A nanobody against a putative fructosamine 3-kinase

The binder covered a mostly helical surface of a putative fructosamine 3-kinase from a Synechococcus strain, where leucines lay among charged and polar side chains. All structures, and every verdict on whether a change helped binding, came from computation rather than measurement.

Target sequence: MAPALNRGGWRDDWGSAFLELRLRPQLEILDGLQLDSTDLNPLLLRLAEHLNEHQPRPALVHGDLWGGNAASLSDGRGSIFDPASWWADREVDLAMTRLFGGFGEAFRSAYREVIPDASGADDRVEIYNLYHLLNHANLFGGSYLIQCRASLKDLARRL

Starting nanobody, numbered sequentially along the chain: QVQLVESGGGLVQAGGSLRLSCAASERTFSLFASGWFRQAPGKEREFVAAIDSSGGRTDYADSVKGRFTISRDNNKNTISLQMNSLKPEDTAVYYCAANLLWRNPRSAEEYYHWGQGTQVTVSS

A model of the two together, with the target as the first chain:
């Protein structure tokens, strides 16, 4: 069972929560990644430690925010739909808008005018999007598995 | 870095009990699946028991099932192995191990972190 994510209970442990709730379930079932524990354990620990230093306030995120779940209405308003909501770092949603397309810099600039980027936000994008790559590799295989290996290699080099 | 320290080993008569403990140095230990392995002189290291990070999944070697119980206390960063009905063939060095993923928990190659071991000797 996933631990209850509340505003006071996980802030110092956000990276641990992300590893436990997002990355571990995908990694435990993923076939064909071809990385052993001598490579994965140090990387996953560094990922969790990196995120633990960030200490975000919990937000109720959309959880599946890509172009296919957003639209412009006829009166000019934006609409988002089909959420997979959970309590998380708000940057999780922002990171996904960079992964699969459908959102441009105008969206991200407008968002920053309401809430400025936290320190290190750009560094966390690949970490947050690793979940989506792993999940898509589990669902669809193919090029997503290649992308997972590339992302893990890049993260291992950077972290 | 996670450091694992076993304790609770010793000499015990056959039929007796011992409780082994494994203490971890890092508060992130609650993330880890953990296991106990043992090695008798001249033998390969063998799986004893494993427990996942939440305690919801456990696995036991057939030779210890029903006699040994693995448990964890994430508040104290400890894993325990209660060993009952001990036999001379349980004599070995017992090692605590940890890994972030629950994959092939019986395989020693899946565990990244290891303790130095504690001796258990069961006299007849």
């Amino acid at each position: 069972m996933a631990p209850a994510l509340n505003r006071g209970g996980w802030r110092d442990d956000w990276g641990s929560a992300f590893l436990e709730l997002r990355l571990r379930p995908q990694l435990e079932i993923l076939d064909g990644l071809q990385l052993d524990s001598t490579d994965l354990n140090p990387l996953l620990l560094r990922l969790a430690e990196h995120l633990n230093e960030h200490q975000p306030r919990p937000a109720l995120v959309h959880g599946d925010l890509w172009g296919g779940n957003a639209a412009s209405l006829s009166d000019g308003r934006g609409s988002i739909f089909d959420p997979a909501s959970w309590w998380a770092d708000r940057e999780v949603d922002l990171a996904m808008t960079r992964l699969f397309g459908g959102f441009g810099e105008a969206f991200r600039s407008a968002y920053r005018e309401v809430i400025p980027d936290a320190s290190g936000a750009d560094d966390r994008v690949e970490i947050y999007n690793l979940y989506h790559l792993l999940n898509h590799a589990n669902l669809f295989g193919g090029s997503y598995l290649i992308q997972c290996r590339a992302s893990l290699k890049d993260l291992a080099r950077r972290l | 870095q996670v450091q694992l320290v076993e304790s609770g080993g010793g000499l015990v008569q056959a039929g007796g009990s011992l409780r082994l403990s494994c203490a971890a140095s890092e508060r992130t230990f609650s993330l880890f699946a953990s296991g106990w392995f043992r090695q008798a002189p001249g033998k390969e290291r063998e799986f004893v028991a494993a427990i996942d990070s939440s305690g919801g999944r456990t696995d036991y070697a057939d030779s210890v099932k029903g006699r040994f119980t693995i448990s964890r206390d994430n508040n104290k960063n400890t894993i325990s192995l209660q060993m009952n009905s001990l036999k001379p063939e349980d004599t070995a060095v017992y090692y605590c191990a940890a890994n972030l993923l629950w994959r092939n928990p019986r395989s020693a190659e899946e565990y990244y972190h290891w303790g130095q071991g504690t001796q258990v000797t069961v006299s007849s």

At the start, the binder's CDR3 covered much of the site. Its L100 lay against target L19, N41, L44 and L45, its L101 against target R24, L27, E28 and L44, and its Y112 against target T38, N41 and P42. CDR1 reached target D13, S16, E20, R24 and L45, while CDR2 bonded to target R24 and E28. Each trial changed the best binder so far, called the working design.

Trial 1. N99T and S107R, both in CDR3, made predicted binding stronger. Threonine kept the hydrogen bond that asparagine had made to target N41, and binder position 107 had no steady contact before or after. The contacts did not explain the gain, and neither change could be credited alone. Both entered the working design.

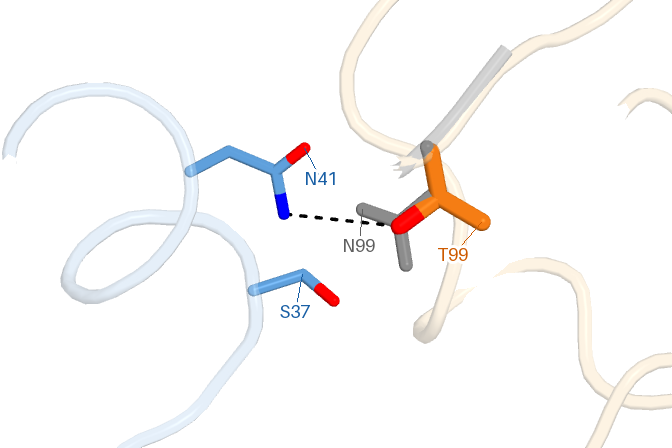
N99T beside target S37 and N41, with the old side chain gray, the new one orange and target residues blue. Only one of the repeated predictions is pictured each time, with dashes for its possible hydrogen bonds; the text follows the consensus of the predictions, so the two can differ.

Trial 2. S53W in CDR2 with Y111S in CDR3 was computed to be strongly unfavorable. The variant could not be placed reliably on the target. Binder S53 had hydrogen-bonded to target R24, whereas Y111 had only grazed target S37. Replacing a small hydroxyl side chain with a bulky indole was the likelier cause, though it was not tested alone.

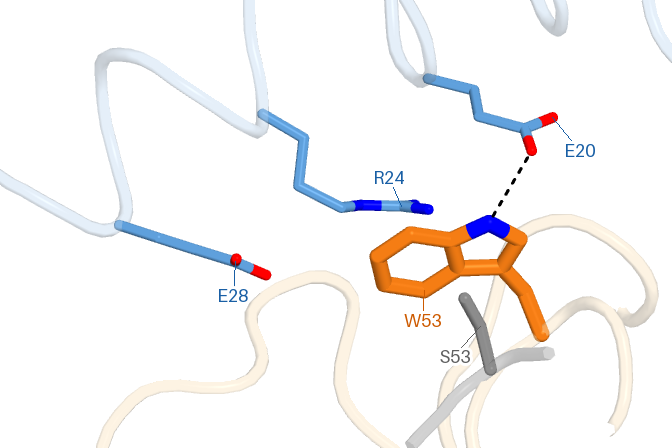
S53W with target E20, R24 and E28.

Trial 3. With L100I in CDR3, predicted binding was weaker. Isoleucine kept the backbone hydrogen bonds to target R24 and N41 and the packing against N41, L44 and L45, but no longer reached L19. Binder L31 picked up target L19, while binder L101 lost target L40. Branching nearer the backbone may have fitted this hydrophobic patch less well, and leucine stayed.

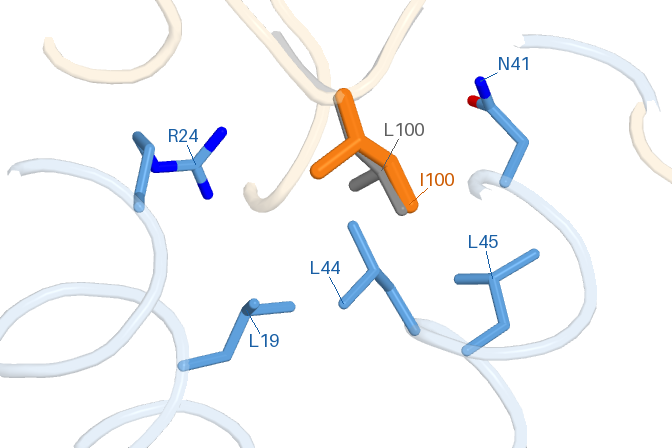
L100I among target L19, R24, N41, L44 and L45.

Trial 4. Combining R57L in CDR2 with L100Q and Y111N in CDR3 left predicted binding far weaker. No dependable binding mode emerged. The changes removed the charge that had paired with target E28, put a polar amide where leucine had met target L19, L44 and L45, and replaced a tyrosine at the rim. Their separate costs were unknown.

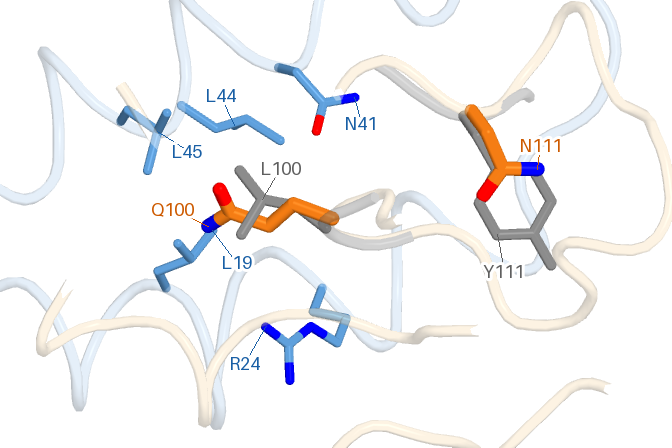
L100Q and Y111N laid onto the earlier design's pose, with target L19, R24, N41, L44 and L45.

Trial 5. S53G, L100N and L101T together were computed to be very unfavorable. The position of the binder became uncertain. Glycine had no hydroxyl to offer target R24, and both CDR3 leucines gave way to smaller, polar residues. Poorer coverage of the target's leucines was a plausible contributor.

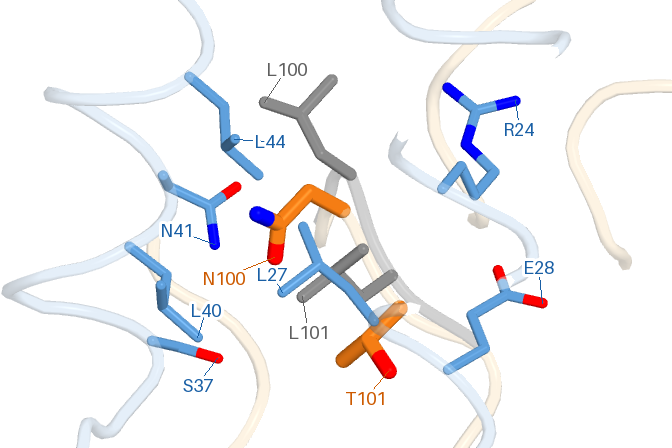
L100N and L101T superimposed on the earlier design's pose, near target R24, L27, E28, S37, L40, N41 and L44.

Trial 6. L101F on its own made predicted binding much weaker. The ring retained leucine's contacts with target L27, E28, L40 and L44 but lost R24, while binder R103 and E110 gained hydrogen bonds to target S37. The larger side chain may have seated the loop differently in this background, though the contacts hardly accounted for so large a drop. The change was not adopted.

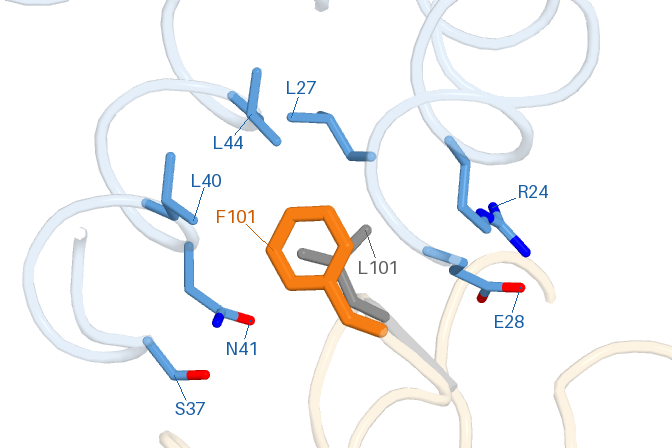
L101F with target R24, L27, E28, S37, L40, N41 and L44.

Trial 7. R27L in CDR1 and R103Q in CDR3 gave far weaker predicted binding. The model found no convincing complex. Binder R27 had formed a salt bridge with target D13, and binder R103 had rested against target E28. Losing positive charge beside these acidic residues could have been responsible, but the two arginines were not tested separately.

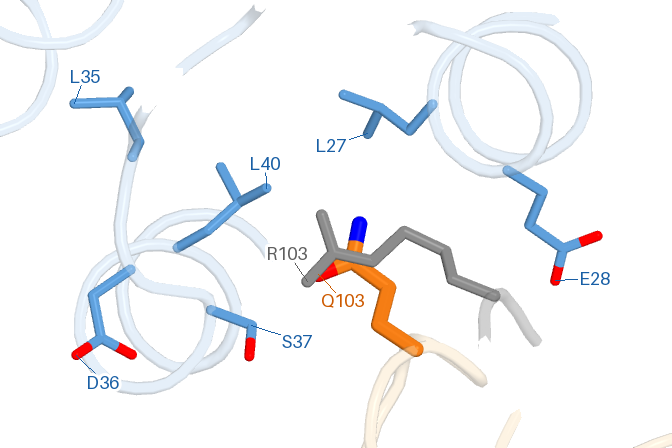
R103Q near target L27, E28, L35, D36, S37 and L40.

Trial 8. S34V in CDR1, with T99D and L101F in CDR3, was computed to be favorable. Binder position 34 stayed clear of the target, and D99 kept the hydrogen bond to target N41. This time F101 touched target R24 as well as L27, E28 and L44, though not L40. Binder R103 traded its packing on target E28 for a hydrogen bond to the backbone of target L27. The gain came despite binder R57 and W102 losing their bonds to target E28, and binder E26 approaching the like-charged target E49. The contrast with trial 6 suggested that the ring depended on V34, D99 or both. All three changes were carried forward.

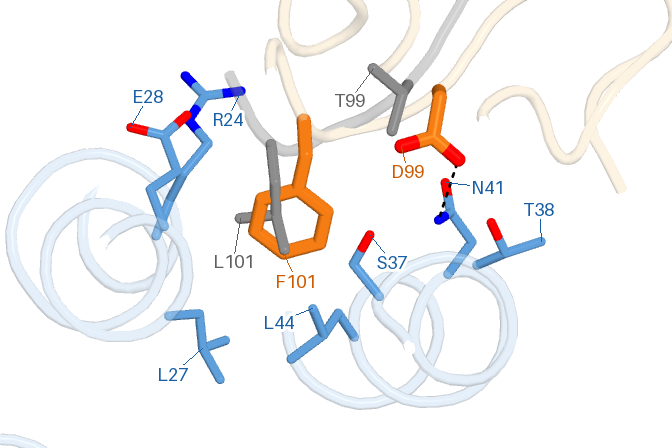
L101F and T99D with target R24, L27, E28, S37, T38, N41 and L44.

Trial 9. Predicted binding fell steeply with L100T, F101W and Y112P, all in CDR3. The variant had no trustworthy placement. Threonine offered less hydrophobic surface to the target's leucines, tryptophan needed more room, and proline removed the ring that had covered target T38, N41 and P42. Any of these could have disrupted the fit.

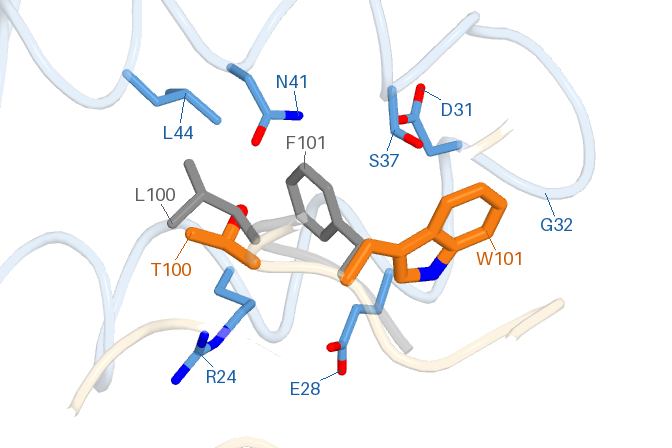
F101W and L100T overlaid on the earlier design's pose, with target R24, E28, D31, G32, S37, N41 and L44.

Trial 10. L100I, tried on the updated working design, left predicted binding essentially unchanged. Isoleucine again missed target L19 while keeping the other contacts at that position. Binder Y112 shifted from target T38 to D39, and binder R103 lost its hydrogen bond to target L27. Since trial 3 had also lost target L19, that contact alone could not explain the earlier penalty. L100 was retained.

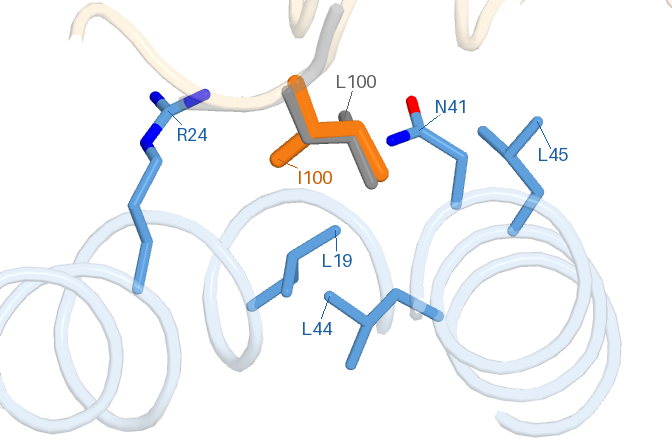
L100I with target L19, R24, N41, L44 and L45.

Trial 11. F32Y in CDR1 was computed to be highly unfavorable. Phenylalanine had packed against target L45, but tyrosine only brushed L45 and N41. Binder D99 also came close to the like-charged target D39, toward which binder Y112 shifted from target T38. The added hydroxyl probably suited this nonpolar contact poorly, and the change was dropped.

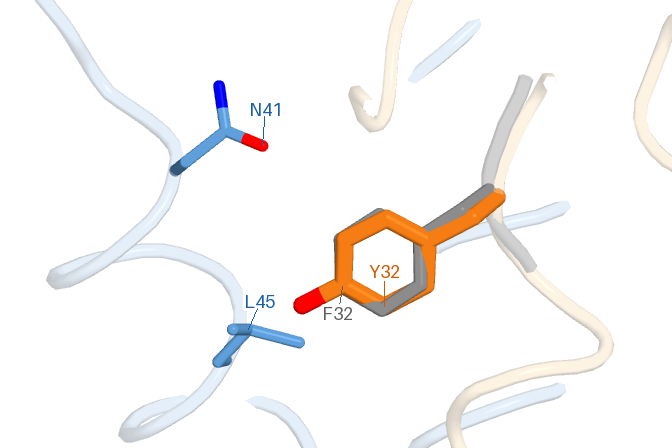
F32Y beside target N41 and L45.

Trial 12. Reverting with F101L was computed to be about neutral. Leucine touched target R24, L27 and E28 but not L44. Binder R57, W102 and R103 recovered their contacts with target E28, and binder E26 left target E49, while R103 gave up its hydrogen bond to target L27. The two arrangements appeared comparable, so the ring was unlikely to have driven the gain in trial 8 by itself. The working design kept F101.

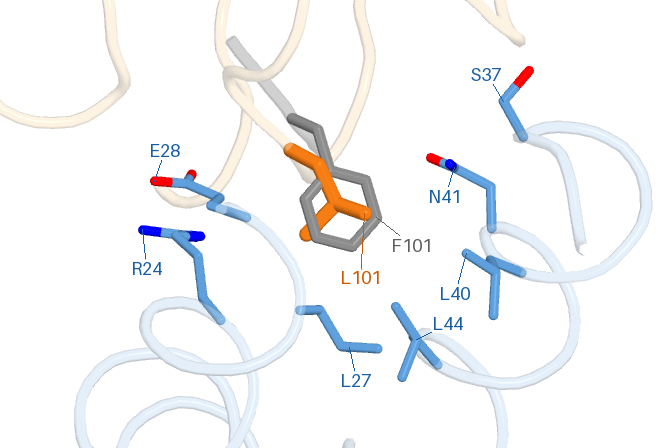
F101L among target R24, L27, E28, S37, L40, N41 and L44.

Trial 13. A33P in CDR1, with D99S and F101L in CDR3, made predicted binding far weaker. No well-defined complex was obtained. Because F101L alone had been neutral, suspicion fell on the other changes. Binder A33 had made no steady target contact, but proline could have distorted its loop, and serine may have been too short to hold target N41.

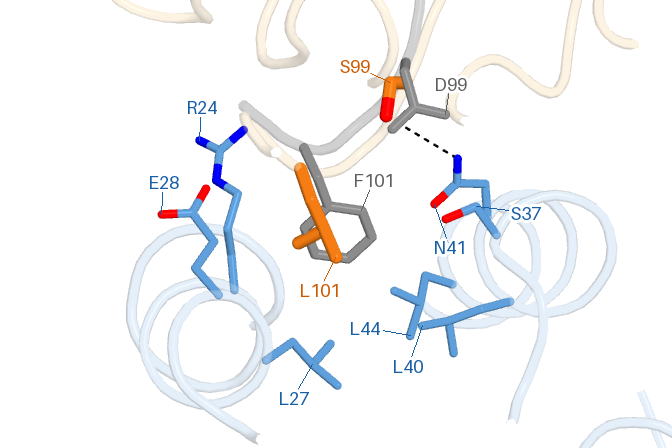
F101L and D99S with target R24, L27, E28, S37, L40, N41 and L44.

Trial 14. With F32L in CDR1, predicted binding was stronger. Leucine packed against target L45 just as phenylalanine had, so the contacts offered no clear reason. A smaller nonpolar side chain of this particular shape may have fitted more comfortably. The change joined the working design.

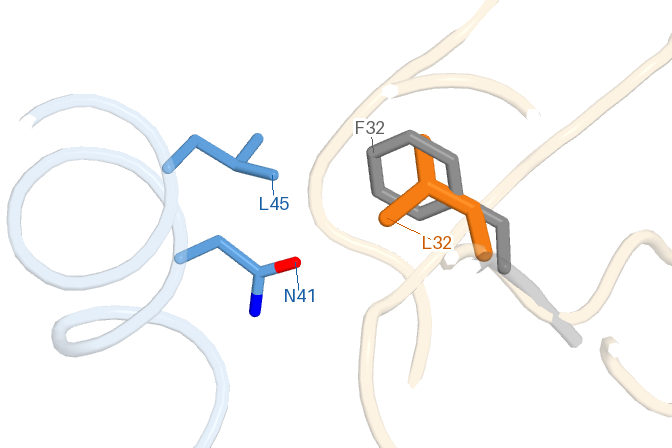
F32L next to target N41 and L45.

Trial 15. L32R paired with F101V was computed to be severely unfavorable. The binder's placement was left in doubt. Arginine brought a charge to the spot facing target L45, and valine was much smaller than the ring that had spanned target R24, L27, E28, S37 and L44. Either could have undermined the packing.

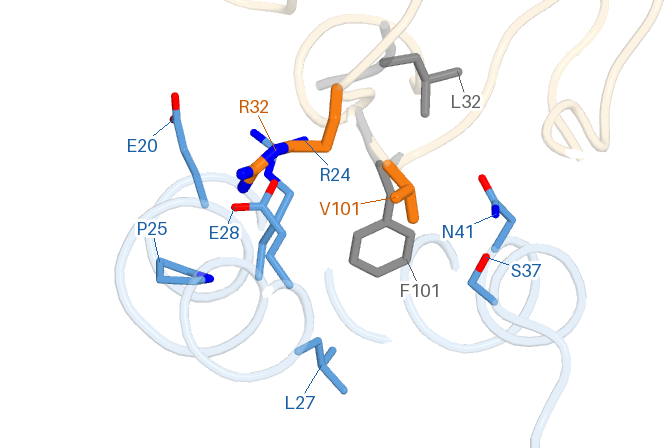
F101V and L32R laid onto the earlier design's pose, with target E20, R24, P25, L27, E28, S37 and N41.

Trial 16. D99N with F101L produced much weaker predicted binding. Binder N99 made only a glancing contact with target N41, binder L101 kept just target L27 and E28, and binder L100 lost target L45. Renewed bonds from binder R57 and W102 to target E28 did not compensate. Trial 12 pointed to D99N as the main cost, although it predated F32L. Asparagine had bonded to target N41 in the starting design, so its fit seemed to depend on its neighbors.

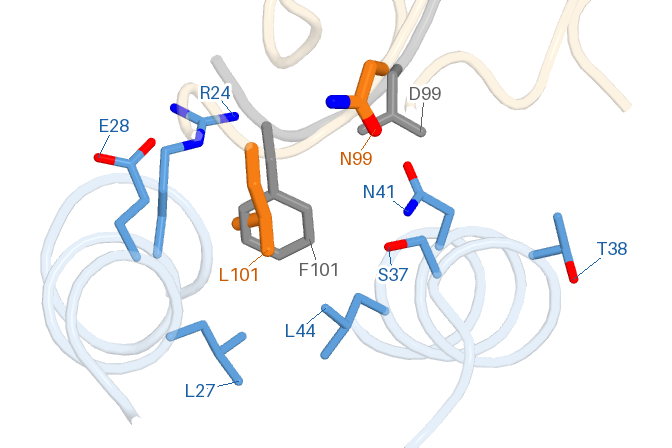
F101L and D99N near target R24, L27, E28, S37, T38, N41 and L44.

Trial 17. L32I made predicted binding far weaker. The variant could not be positioned with confidence, whereas leucine had rested on target L45. The two side chains are equal in size and similarly hydrophobic, so branching next to the backbone probably disturbed the packing or the shape of CDR1. L32 stayed.

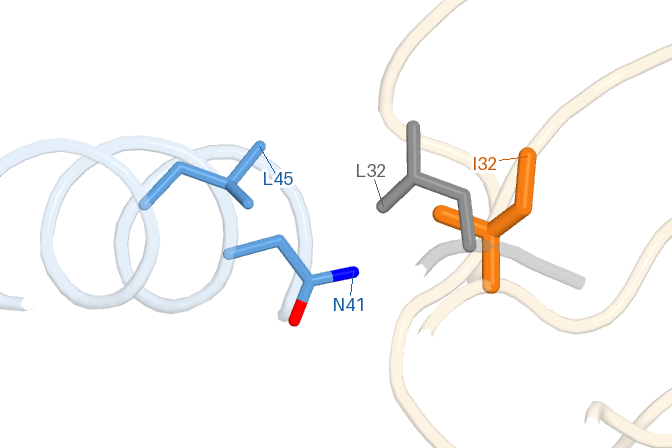
L32I with target N41 and L45.

The best design overall came from trial 14 and carried F32L, S34V, N99D, L101F and S107R relative to the start. Its predicted binding was far stronger than that of the starting nanobody, and its interface was modelled with confidence.

Final sequence: QVQLVESGGGLVQAGGSLRLSCAASERTFSLLAVGWFRQAPGKEREFVAAIDSSGGRTDYADSVKGRFTISRDNNKNTISLQMNSLKPEDTAVYYCAADLFWRNPRRAEEYYHWGQGTQVTVSS

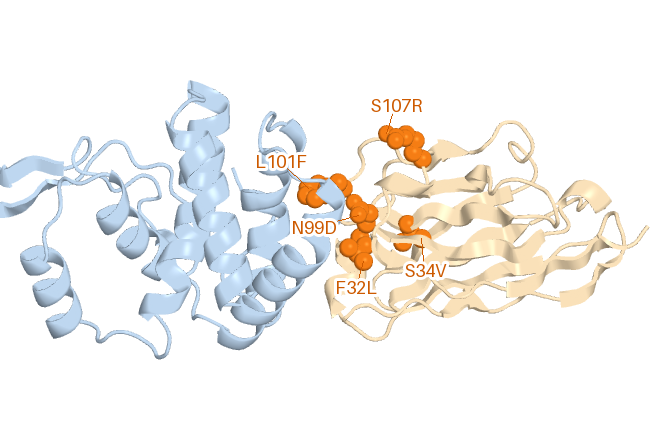
The whole final complex, with the target pale blue, the binder pale orange and side chains that differ from the start as orange spheres.

For this target, the predictions favored hydrophobic coverage of the exposed leucines, with polar anchors around it. Leucine was preferred at binder position 32, against target L45, and at 100, against target L19, L44 and L45. Isoleucine at 100 was at best neutral. Binder position 101, over target R24, L27 and E28, took phenylalanine or leucine depending on the background. Aspartate at binder position 99, hydrogen-bonded to target N41, featured in the best combinations, as did binder V34 and R107, whose individual contributions were unresolved.

The predictions also supported keeping binder R27 against target D13, the binder L31 backbone and S53 against target R24, binder R103 near target L27 and S37, and binder Y112 over target T38, N41 and P42, although none was tested alone. The binder's R57 salt bridge to target E28 appeared dispensable. The clearest changes to avoid were tyrosine and isoleucine at binder position 32. Polar residues at 100, small ones at 101, and serine or asparagine in place of D99 also accompanied much weaker predicted binding, though always alongside other changes.